# Interface replacements in an antibody Fv against a Fictibacillus HPr domain-containing protein

The target, an HPr domain-containing protein from Fictibacillus: MKTYCFLQEKMNSRTISKLVHKANEFEECQIYFEFDNCQMNAKSMLSMSKLSGMAGLCCITAQGQDQQDALEGIREICAGKLV

The starting Fv, numbered sequentially along each chain: VH: QVQLQESGPGLVKPSQTLSLTCSFSGFSLSSGENAVGWIRQPSGKGLEWLAHIFPGDITFYNPSLKSRLTISKDTSKNQVSLKITSVTAADTAVYFCARANLYEFALDSWGQGTLVTVSS VL: DIQMTQSTSSLSASVGDRVTITCRASQSVNNNLNWYQQKPGKAVKLLIYWASRLQSGVPSRFSGSGSGTDYTLTISSLQQEDFATYFCQQVWGPALTFGQGTKLEIK

Here is the predicted structure of the unmutated complex.
């Protein structure tokens, strides 16, 4: 299951940390971010810190148990602002 | 020019707390673009990551050591500290601090390392 | 944790040789992989990040390649100053992990 989020400006470490924490709530779901053909594991702060310098359209993938709830939680944090 | 320098006690007795300090120049933890981490290398062994501190005081620890580790910063002094509680001989190693560039997430600048020996 | 395996612990080669050092991850790391050089008495040096991107100031004889679980560092023409230990590192998992290292000895 996929969703998209537009990153308007650099994502700070506080926001990245919230995304990592939210992703780790879904133990039986693989969650990753994709930007410019680079994949980052949403459960790894170290992988996700690459987003700190990025802006633009990002694809978010969740595969596994509760994948829809995972994407909704991630999108709420990532979009922040939403729609 | 980015530079990092580790300082530590050299010798620590078992069960005590090991305290390490990383002093750096040429970058800031307040700018939001850098993280500092600690890595160690026991003699004749590979590298083991310990912890990182990110902007906004976000900390991340090696899960196998998390209960014994505390990383902190003093932004005004350009310093990052690591404490390791309840040390044993297994904590004998060369300890490195390194900067991570958040855009690449790579340890692109390392200190020279400081040897810490845990011995009675 | 993601295990990183460098199957060759020590490797001997001559100046001018092409050298390949391999690194295998226990699961896919999706190019979230770095290479480092460690010389006695010197700070550890980043060579390659994101599997194949050359760090600034690193000689062009160094290159990285691979995908998924299998990655390589190549030195196209070995120089005397390339005597060192080389480590791979993954940044995909929750914890950073390093390969055990490959010591390159020059004859």
């Amino acid at each position: 299951m996929k969703t998209y989020c537009f990153l308007q400006e650099k994502m700070n470490s506080r926001t990245i940390s919230k995304l990592v924490h939210k992703a780790n709530e879904f133990e039986e779901c693989q969650i990753y971010f994709e930007f410019d053909n680079c994949q980052m594991n949403a459960k790894s702060m170290l992988s996700m810190s690459k987003l700190s310098g990025m802006a633009g359209l990002c694809c978010i993938t969740a595969q596994g148990q509760d994948q829809q709830d995972a994407l909704e939680g991630i999108r709420e944090i990532c979009a922040g602002k939403l729609v | 020019q980015v530079q990092l320098q580790e300082s530590g006690p050299g010798l620590v007795k078992p069960s005590q707390t090991l305290s390490l300090t990383c002093s750096f120049s040429g970058f800031s933890l307040s700018s939001g673009e850098n993280a500092v981490g600690w890595i160690r290398q026991p003699s004749g062994k590979g590298l083991e990551w310990l912890a990182h501190i990110f902007p906004g005081d976000i900390t991340f620890y090696n899960p196998s050591l998390k209960s014994r580790l505390t990383i902190s910063k003093d932004t005004s002094k350009n310093q990052v500290s690591l404490k390791i509680t309840s040390v044993t001989a297994a904590d004998t190693a060369v300890y490195f601090c390194a900067r991570a560039n958040l855009y690449e997430f790579a340890l692109d600048s390392w200190g020279q390392g400081t040897l810490v020996t845990v011995s009675s | 944790d993601i295990q990183m395996t460098q199957s060759t612990s020590s490797l001997s080669a001559s100046v001018g040789d092409r050298v390949t050092i391999t690194c295998r991850a226990s699961q896919s790391v999706n190019n979230n992989l770095n290479w480092y050089q460690q010389k006695p008495g010197k700070a550890v040096k980043l060579l390659i990040y994101w599997a194949s991107r050359l760090q600034s100031g690193v000689p062009s004889r160094f290159s990285g390649s691979g995908s998924g679980t299998d990655y390589t560092l190549t030195i196209s023409s070995l120089q005397q100053e390339d005597f060192a230990t080389y480590f791979c590192q993954q940044v995909w998992g929750p914890a950073l992990t390093f390969g055990q290292g490959t010591k390159l000895e020059i004859k």

Every structure and change in binding here was computed, not measured.

## Light-chain W50S

The likely effect of light-chain W50S was weaker predicted binding than the starting design, the first baseline. Trp50, in CDR-L2, had rested against target Cys38 and Lys50. The mutant could not be placed reliably on the target, but serine was probably too small to cover that surface.

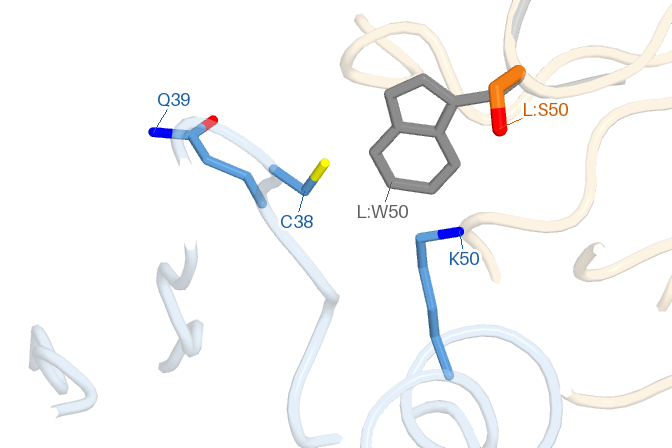
Light-chain W50S laid onto the baseline pose, with the old side chain gray, the new one orange, and target Cys38, Gln39 and Lys50 blue. These views use one predicted model apiece and draw its polar contacts as dashes; the text counts only contacts that most of the models share.

## Heavy-chain L102I

Re: heavy-chain L102I, the mutant was predicted to bind much more loosely. Leu102, in CDR-H3, had leaned on target Ser52. Isoleucine branches closer to the backbone and may have strained the loop, though there was no dependable model in which to check.

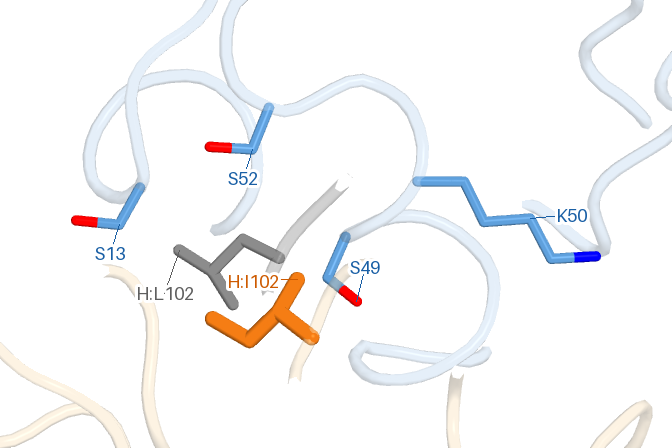
Heavy-chain L102I with target Ser13, Ser49, Lys50 and Ser52.

## Heavy-chain P55R

Honestly, heavy-chain P55R looked like a big step backward in the prediction. Pro55, in CDR-H2, had only grazed target Ser13, and the mutant's binding mode was uncertain, so contacts explained little. Losing proline's rigidity or making room for a long, charged arginine could have been the problem.

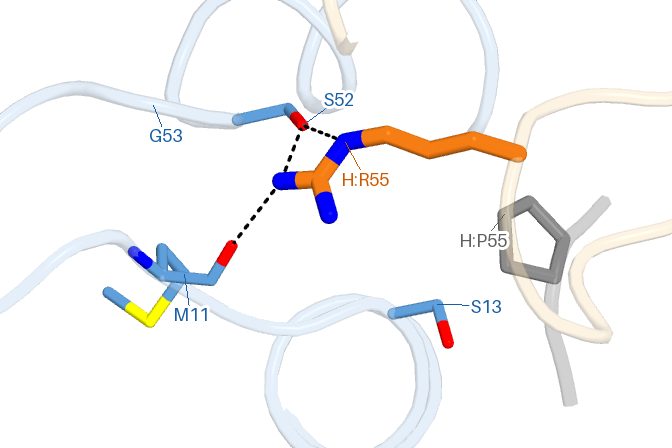
Heavy-chain P55R with target Met11, Ser13, Ser52 and Gly53.

## Heavy-chain F105I + light-chain P94N

Engineered into the baseline, heavy-chain F105I + light-chain P94N loosened predicted binding. Phe105 in CDR-H3 had packed against target Leu46 and Ser49, while Pro94 in CDR-L3 had brushed target Lys43, Ser44 and Leu46. With two replacements and no trustworthy complex, neither could be singled out.

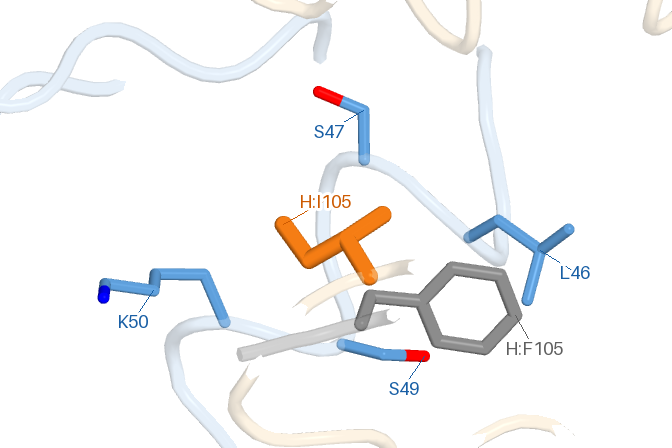
Heavy-chain F105I with target Leu46, Ser47, Ser49 and Lys50.

## Light-chain N30T

The likely effect of light-chain N30T was neither stronger nor weaker predicted binding. Asn30, in CDR-L1, had packed against and hydrogen-bonded to target Gln39, which threonine hardly reached.

Elsewhere, heavy-chain Phe60 picked up target Val20, and heavy-chain Leu102 took over target Ser49 from heavy-chain Phe105. Either the lost bond was worth little or these shifts offset it. The baseline kept Asn30.

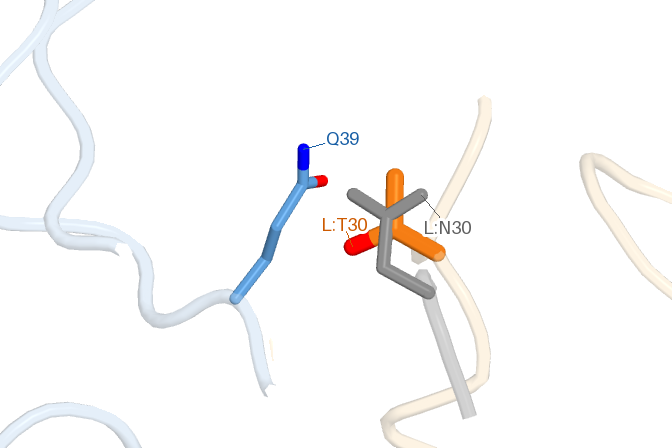
Light-chain N30T with target Gln39.

## Heavy-chain F105V

Re: heavy-chain F105V, the mutant was predicted to bind much more tightly, and it became the baseline. Phenylalanine had contacted target Leu46 and Ser49, whereas valine sat against Leu46 and Lys50.

Heavy-chain Phe60 gained target Val20, heavy-chain Leu102 gained target Ser49, and light-chain Pro94 gained target Lys43, although heavy-chain Trp49 lost target Leu46. A compact hydrophobic side chain plausibly let the surrounding loops settle better around this target helix.

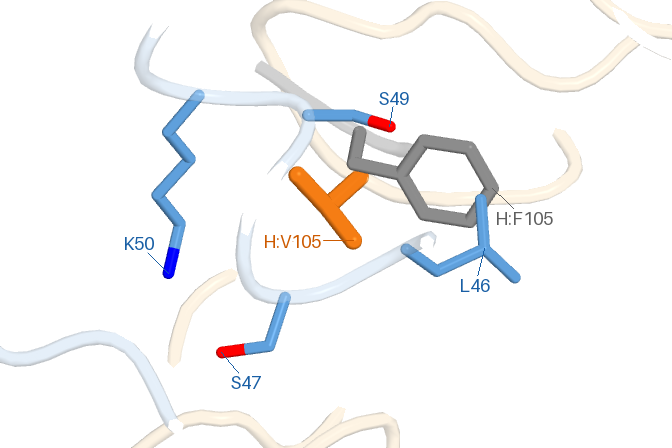
Heavy-chain F105V with target Leu46, Ser47, Ser49 and Lys50.

## Light-chain V91L

Honestly, light-chain V91L looked like an improvement in predicted binding, and it was carried forward. In the baseline, Val91 of CDR-L3 had only skimmed target Ser44 and Ser47. Leucine packed against target Leu46 and Ser47, and its backbone hydrogen-bonded to Ser44. The longer hydrophobic reach apparently outweighed heavy-chain Leu102 losing target Ser49.

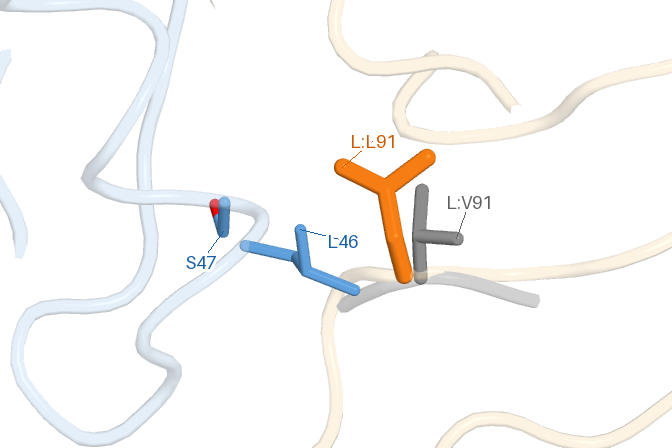
Light-chain V91L with target Leu46 and Ser47.

## Light-chain W92T

Engineered into the baseline, light-chain W92T sharply loosened predicted binding. Trp92, in CDR-L3, had lain across target strand residues Tyr32, Gln39, Met40 and Asn41, with a backbone hydrogen bond to Asn41. No reliable complex emerged, and threonine presumably could not stand in for such a broad, flat ring system.

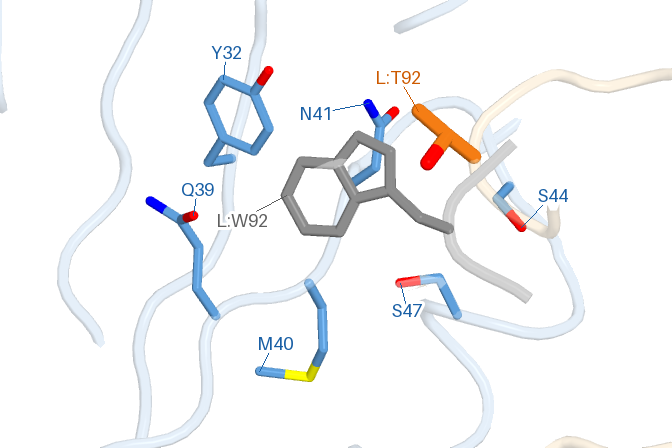
Light-chain W92T with target Tyr32, Gln39, Met40 and Asn41.

## Heavy-chain F54L

The likely effect of heavy-chain F54L was far weaker predicted binding. Phe54, in CDR-H2, had touched target Met45 and Leu46. Leucine kept only Met45, and heavy-chain Phe60 came away from target Val20 and His21. That suggested an aromatic ring at position 54 helped seat the whole loop.

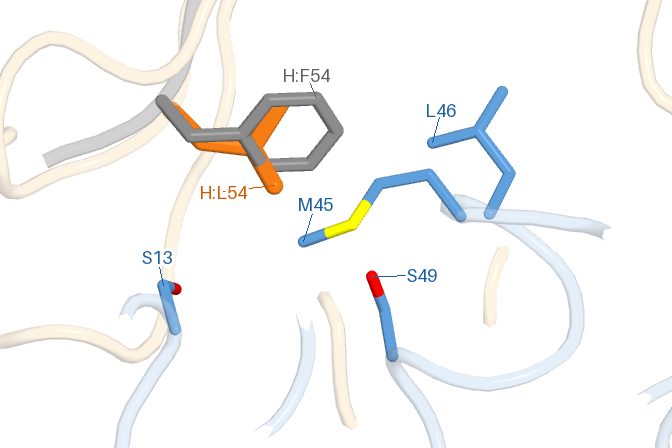
Heavy-chain F54L with target Ser13, Met45, Leu46 and Ser49.

## Heavy-chain F54I + light-chain W92F

Re: heavy-chain F54I + light-chain W92F, the mutant was predicted to bind far more loosely. It removed the ring beside target Met45 and Leu46 and shrank the one over target Tyr32 and Gln39 through Asn41. Its position on the target was unresolved. Staying aromatic at light-chain 92 was not enough in this pairing, but W92F was never tested alone.

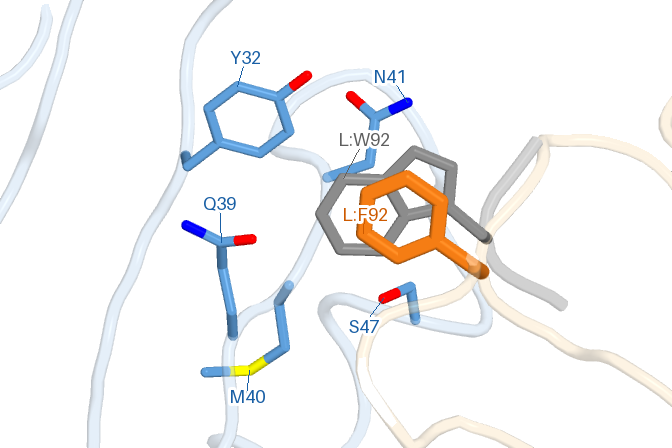
Light-chain W92F with target Tyr32, Gln39, Met40 and Asn41.

## Heavy-chain F54T + light-chain W92H

Honestly, heavy-chain F54T + light-chain W92H looked like a major setback for predicted binding. Smaller, more polar side chains replaced both the phenylalanine on the target's Met45 and Leu46 and the tryptophan on its strands. Lost hydrophobic burial was a reasonable guess, though the model was unreliable and the two effects could not be separated.

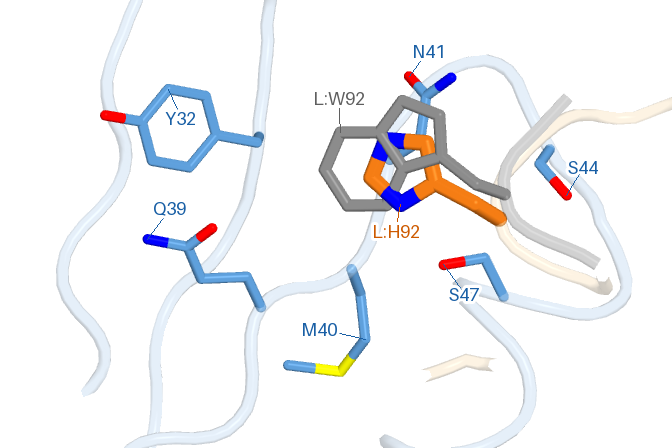
Light-chain W92H laid onto the baseline pose, with target Tyr32, Gln39, Met40 and Asn41.

## Heavy-chain G32D

Engineered into the baseline, heavy-chain G32D left predicted binding about the same and was not kept. Gly32, in CDR-H1, had made no consistent contact, and aspartate only just reached target Asn12 and Ser52. The position seemed peripheral enough to accept a charge without gain or penalty.

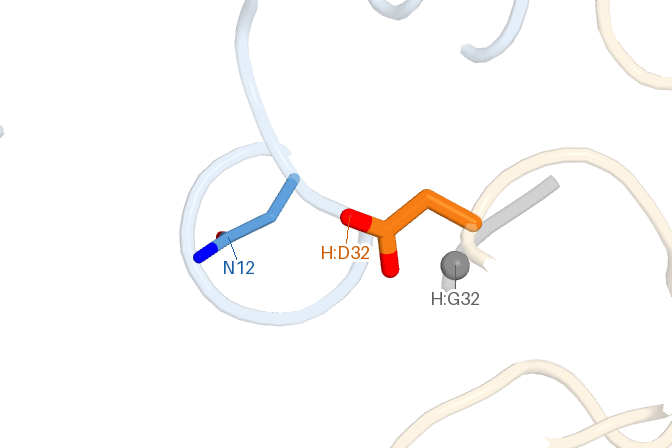
Heavy-chain G32D with target Asn12.

## Light-chain W50S on the updated baseline

The likely effect of light-chain W50S, now alongside heavy-chain Val105 and light-chain Leu91, was much weaker predicted binding. Tryptophan had pressed against target Lys50, while serine scarcely met it.

Heavy-chain Tyr103 also lost its backbone hydrogen bond to that lysine, and light-chain Asn32 lost its bonds to target Ser47 and the Gln39 backbone. The large ring appeared to support the polar contacts around it.

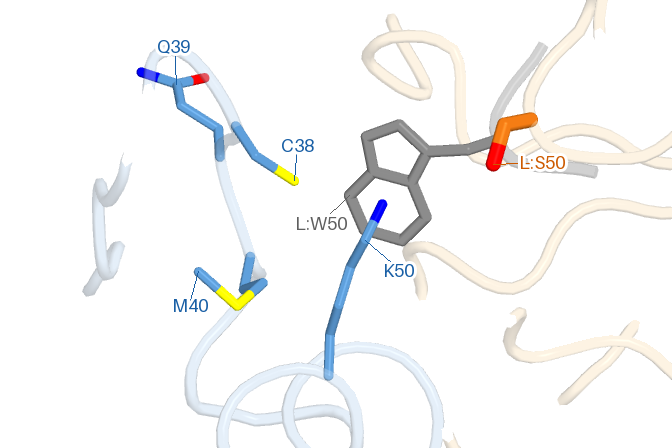
Light-chain W50S with target Cys38, Gln39, Met40 and Lys50.

## Heavy-chain V105L + light-chain W50Q

Re: heavy-chain V105L + light-chain W50Q, the mutant was predicted to bind more loosely. In this baseline Val105 had contacted target Leu46, Ser49 and Lys50, and leucine kept only Lys50. Glutamine gave up tryptophan's contact with that lysine and found no steady substitute.

Heavy-chain Tyr103 lost its bond to target Lys50 and its packing against Gly53, and light-chain Asn32 lost its bond to the target Gln39 backbone. Either replacement could have contributed.

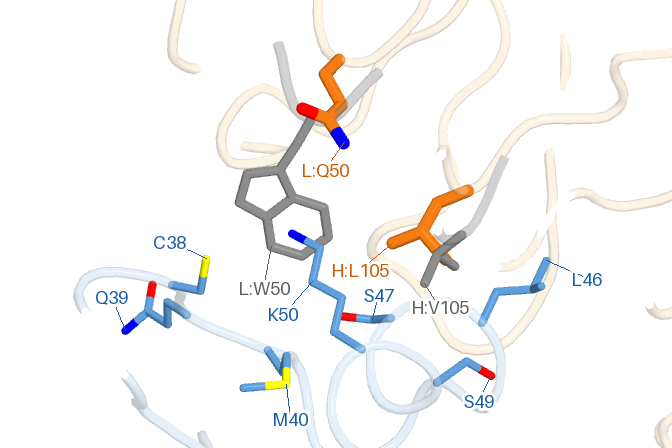
Heavy-chain V105L + light-chain W50Q with target Gln39, Leu46, Ser49 and Lys50.

## Light-chain W92I

Honestly, light-chain W92I looked like a large step backward in predicted binding. It removed the tryptophan spanning target Tyr32, Gln39, Met40 and Asn41, and gave no convincing bound structure. Taken with W92T, this suggested that the strands needed a wide ring face and that hydrophobicity alone would not do.

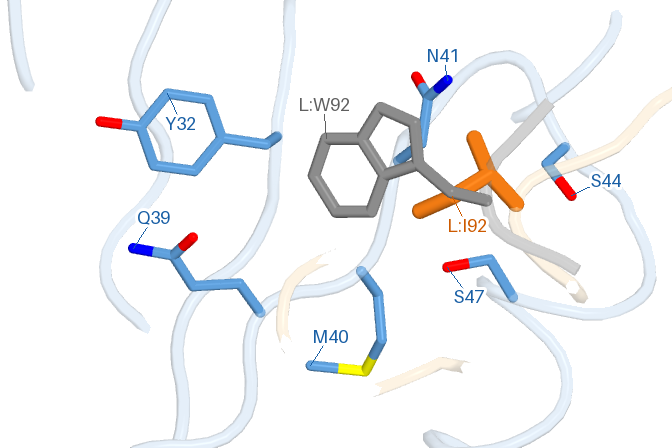
Light-chain W92I laid onto the baseline pose, with target Tyr32, Gln39, Met40 and Asn41.

## Light-chain L91T

Engineered into the baseline, light-chain L91T loosened predicted binding. Threonine kept the backbone hydrogen bond to target Ser44 and added a backbone-to-backbone bond with Ser47, while heavy-chain Leu102 regained target Ser49. However, leucine's packing against target Leu46 and Ser47 was gone. Nonpolar contact seemed to count for more here than an extra hydrogen bond.

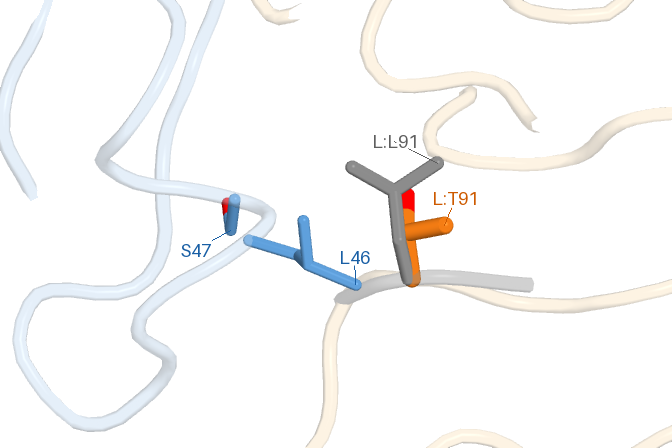
Light-chain L91T with target Leu46 and Ser47.

## Heavy-chain F54Y + light-chain R53L

The likely effect of heavy-chain F54Y + light-chain R53L was stronger predicted binding, and both replacements entered the baseline. Tyrosine kept a ring on target Met45 but lost Leu46. Arg53, in CDR-L2, had held a positive charge near target Lys50, whereas the neutral leucine made no lasting contact.

Light-chain Trp50 also gained target Met40, and heavy-chain Tyr103 lost target Gly53. Relief of charge repulsion was a plausible explanation, but neither replacement was tested alone.

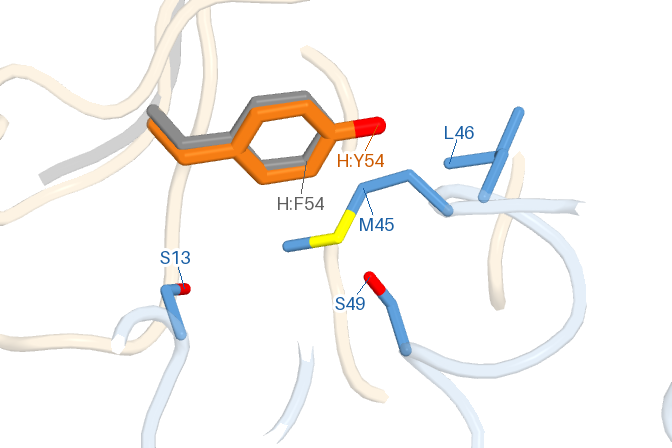
Heavy-chain F54Y with target Ser13, Met45, Leu46 and Ser49.

## Light-chain N32D

Re: light-chain N32D, the mutant was predicted to bind much more loosely. Asn32, in CDR-L1, had hydrogen-bonded to target Ser47 and the Gln39 backbone. Aspartate kept Ser47 and formed a salt bridge with target Lys50, but lost the backbone bond. Packing also disappeared between light-chain Asn30 and target Gln39, and between light-chain Trp50 and target Met40.

Unlike asparagine's amide, a carboxylate cannot donate a hydrogen bond, and it is costly to bury. The salt bridge probably could not repay those costs.

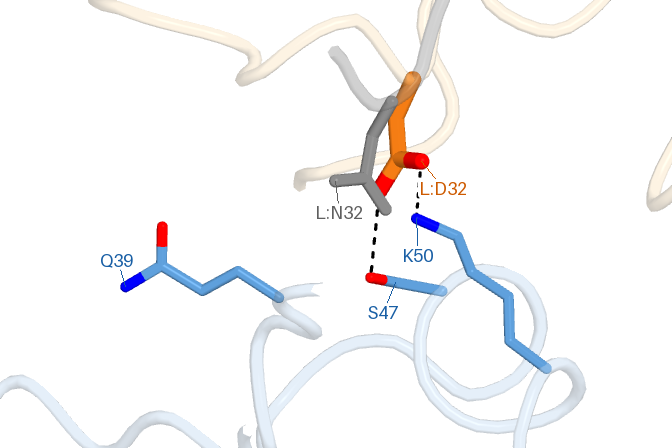
Light-chain N32D with target Gln39, Ser47 and Lys50.

## The final design and what the predictions favored

The best design carried heavy-chain F54Y + F105V and light-chain R53L + V91L. Its interface was modelled with confidence, and its predicted binding was far better than the start's.

Its sequence: VH: QVQLQESGPGLVKPSQTLSLTCSFSGFSLSSGENAVGWIRQPSGKGLEWLAHIYPGDITFYNPSLKSRLTISKDTSKNQVSLKITSVTAADTAVYFCARANLYEVALDSWGQGTLVTVSS VL: DIQMTQSTSSLSASVGDRVTITCRASQSVNNNLNWYQQKPGKAVKLLIYWASLLQSGVPSRFSGSGSGTDYTLTISSLQQEDFATYFCQQLWGPALTFGQGTKLEIK

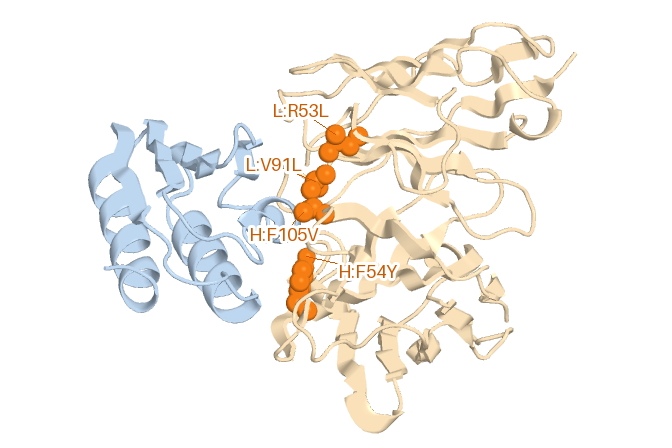
The whole final complex, with the target pale blue, the binder pale orange and side chains that differ from the start as orange spheres.

The predictions favored well-fitted hydrophobic side chains around target Leu46: a compact valine at heavy-chain 105 and a longer leucine at light-chain 91. They also favored three aromatics: light-chain Trp92 across the target's strands, light-chain Trp50 on target Met40 and Lys50, and phenylalanine or tyrosine at heavy-chain 54 on target Met45.

Near target Lys50, the preferred residues were neutral. Light-chain 32 did better with asparagine's amide than with an acid, and dropping the positive charge at light-chain 53 may have helped. Light-chain 30 and heavy-chain 32 each tolerated the one replacement tried.

By these predictions, the things to avoid were shrinking the three aromatics, trading packing or a backbone hydrogen bond for a new polar contact, and putting arginine at heavy-chain 55 or isoleucine at heavy-chain 102.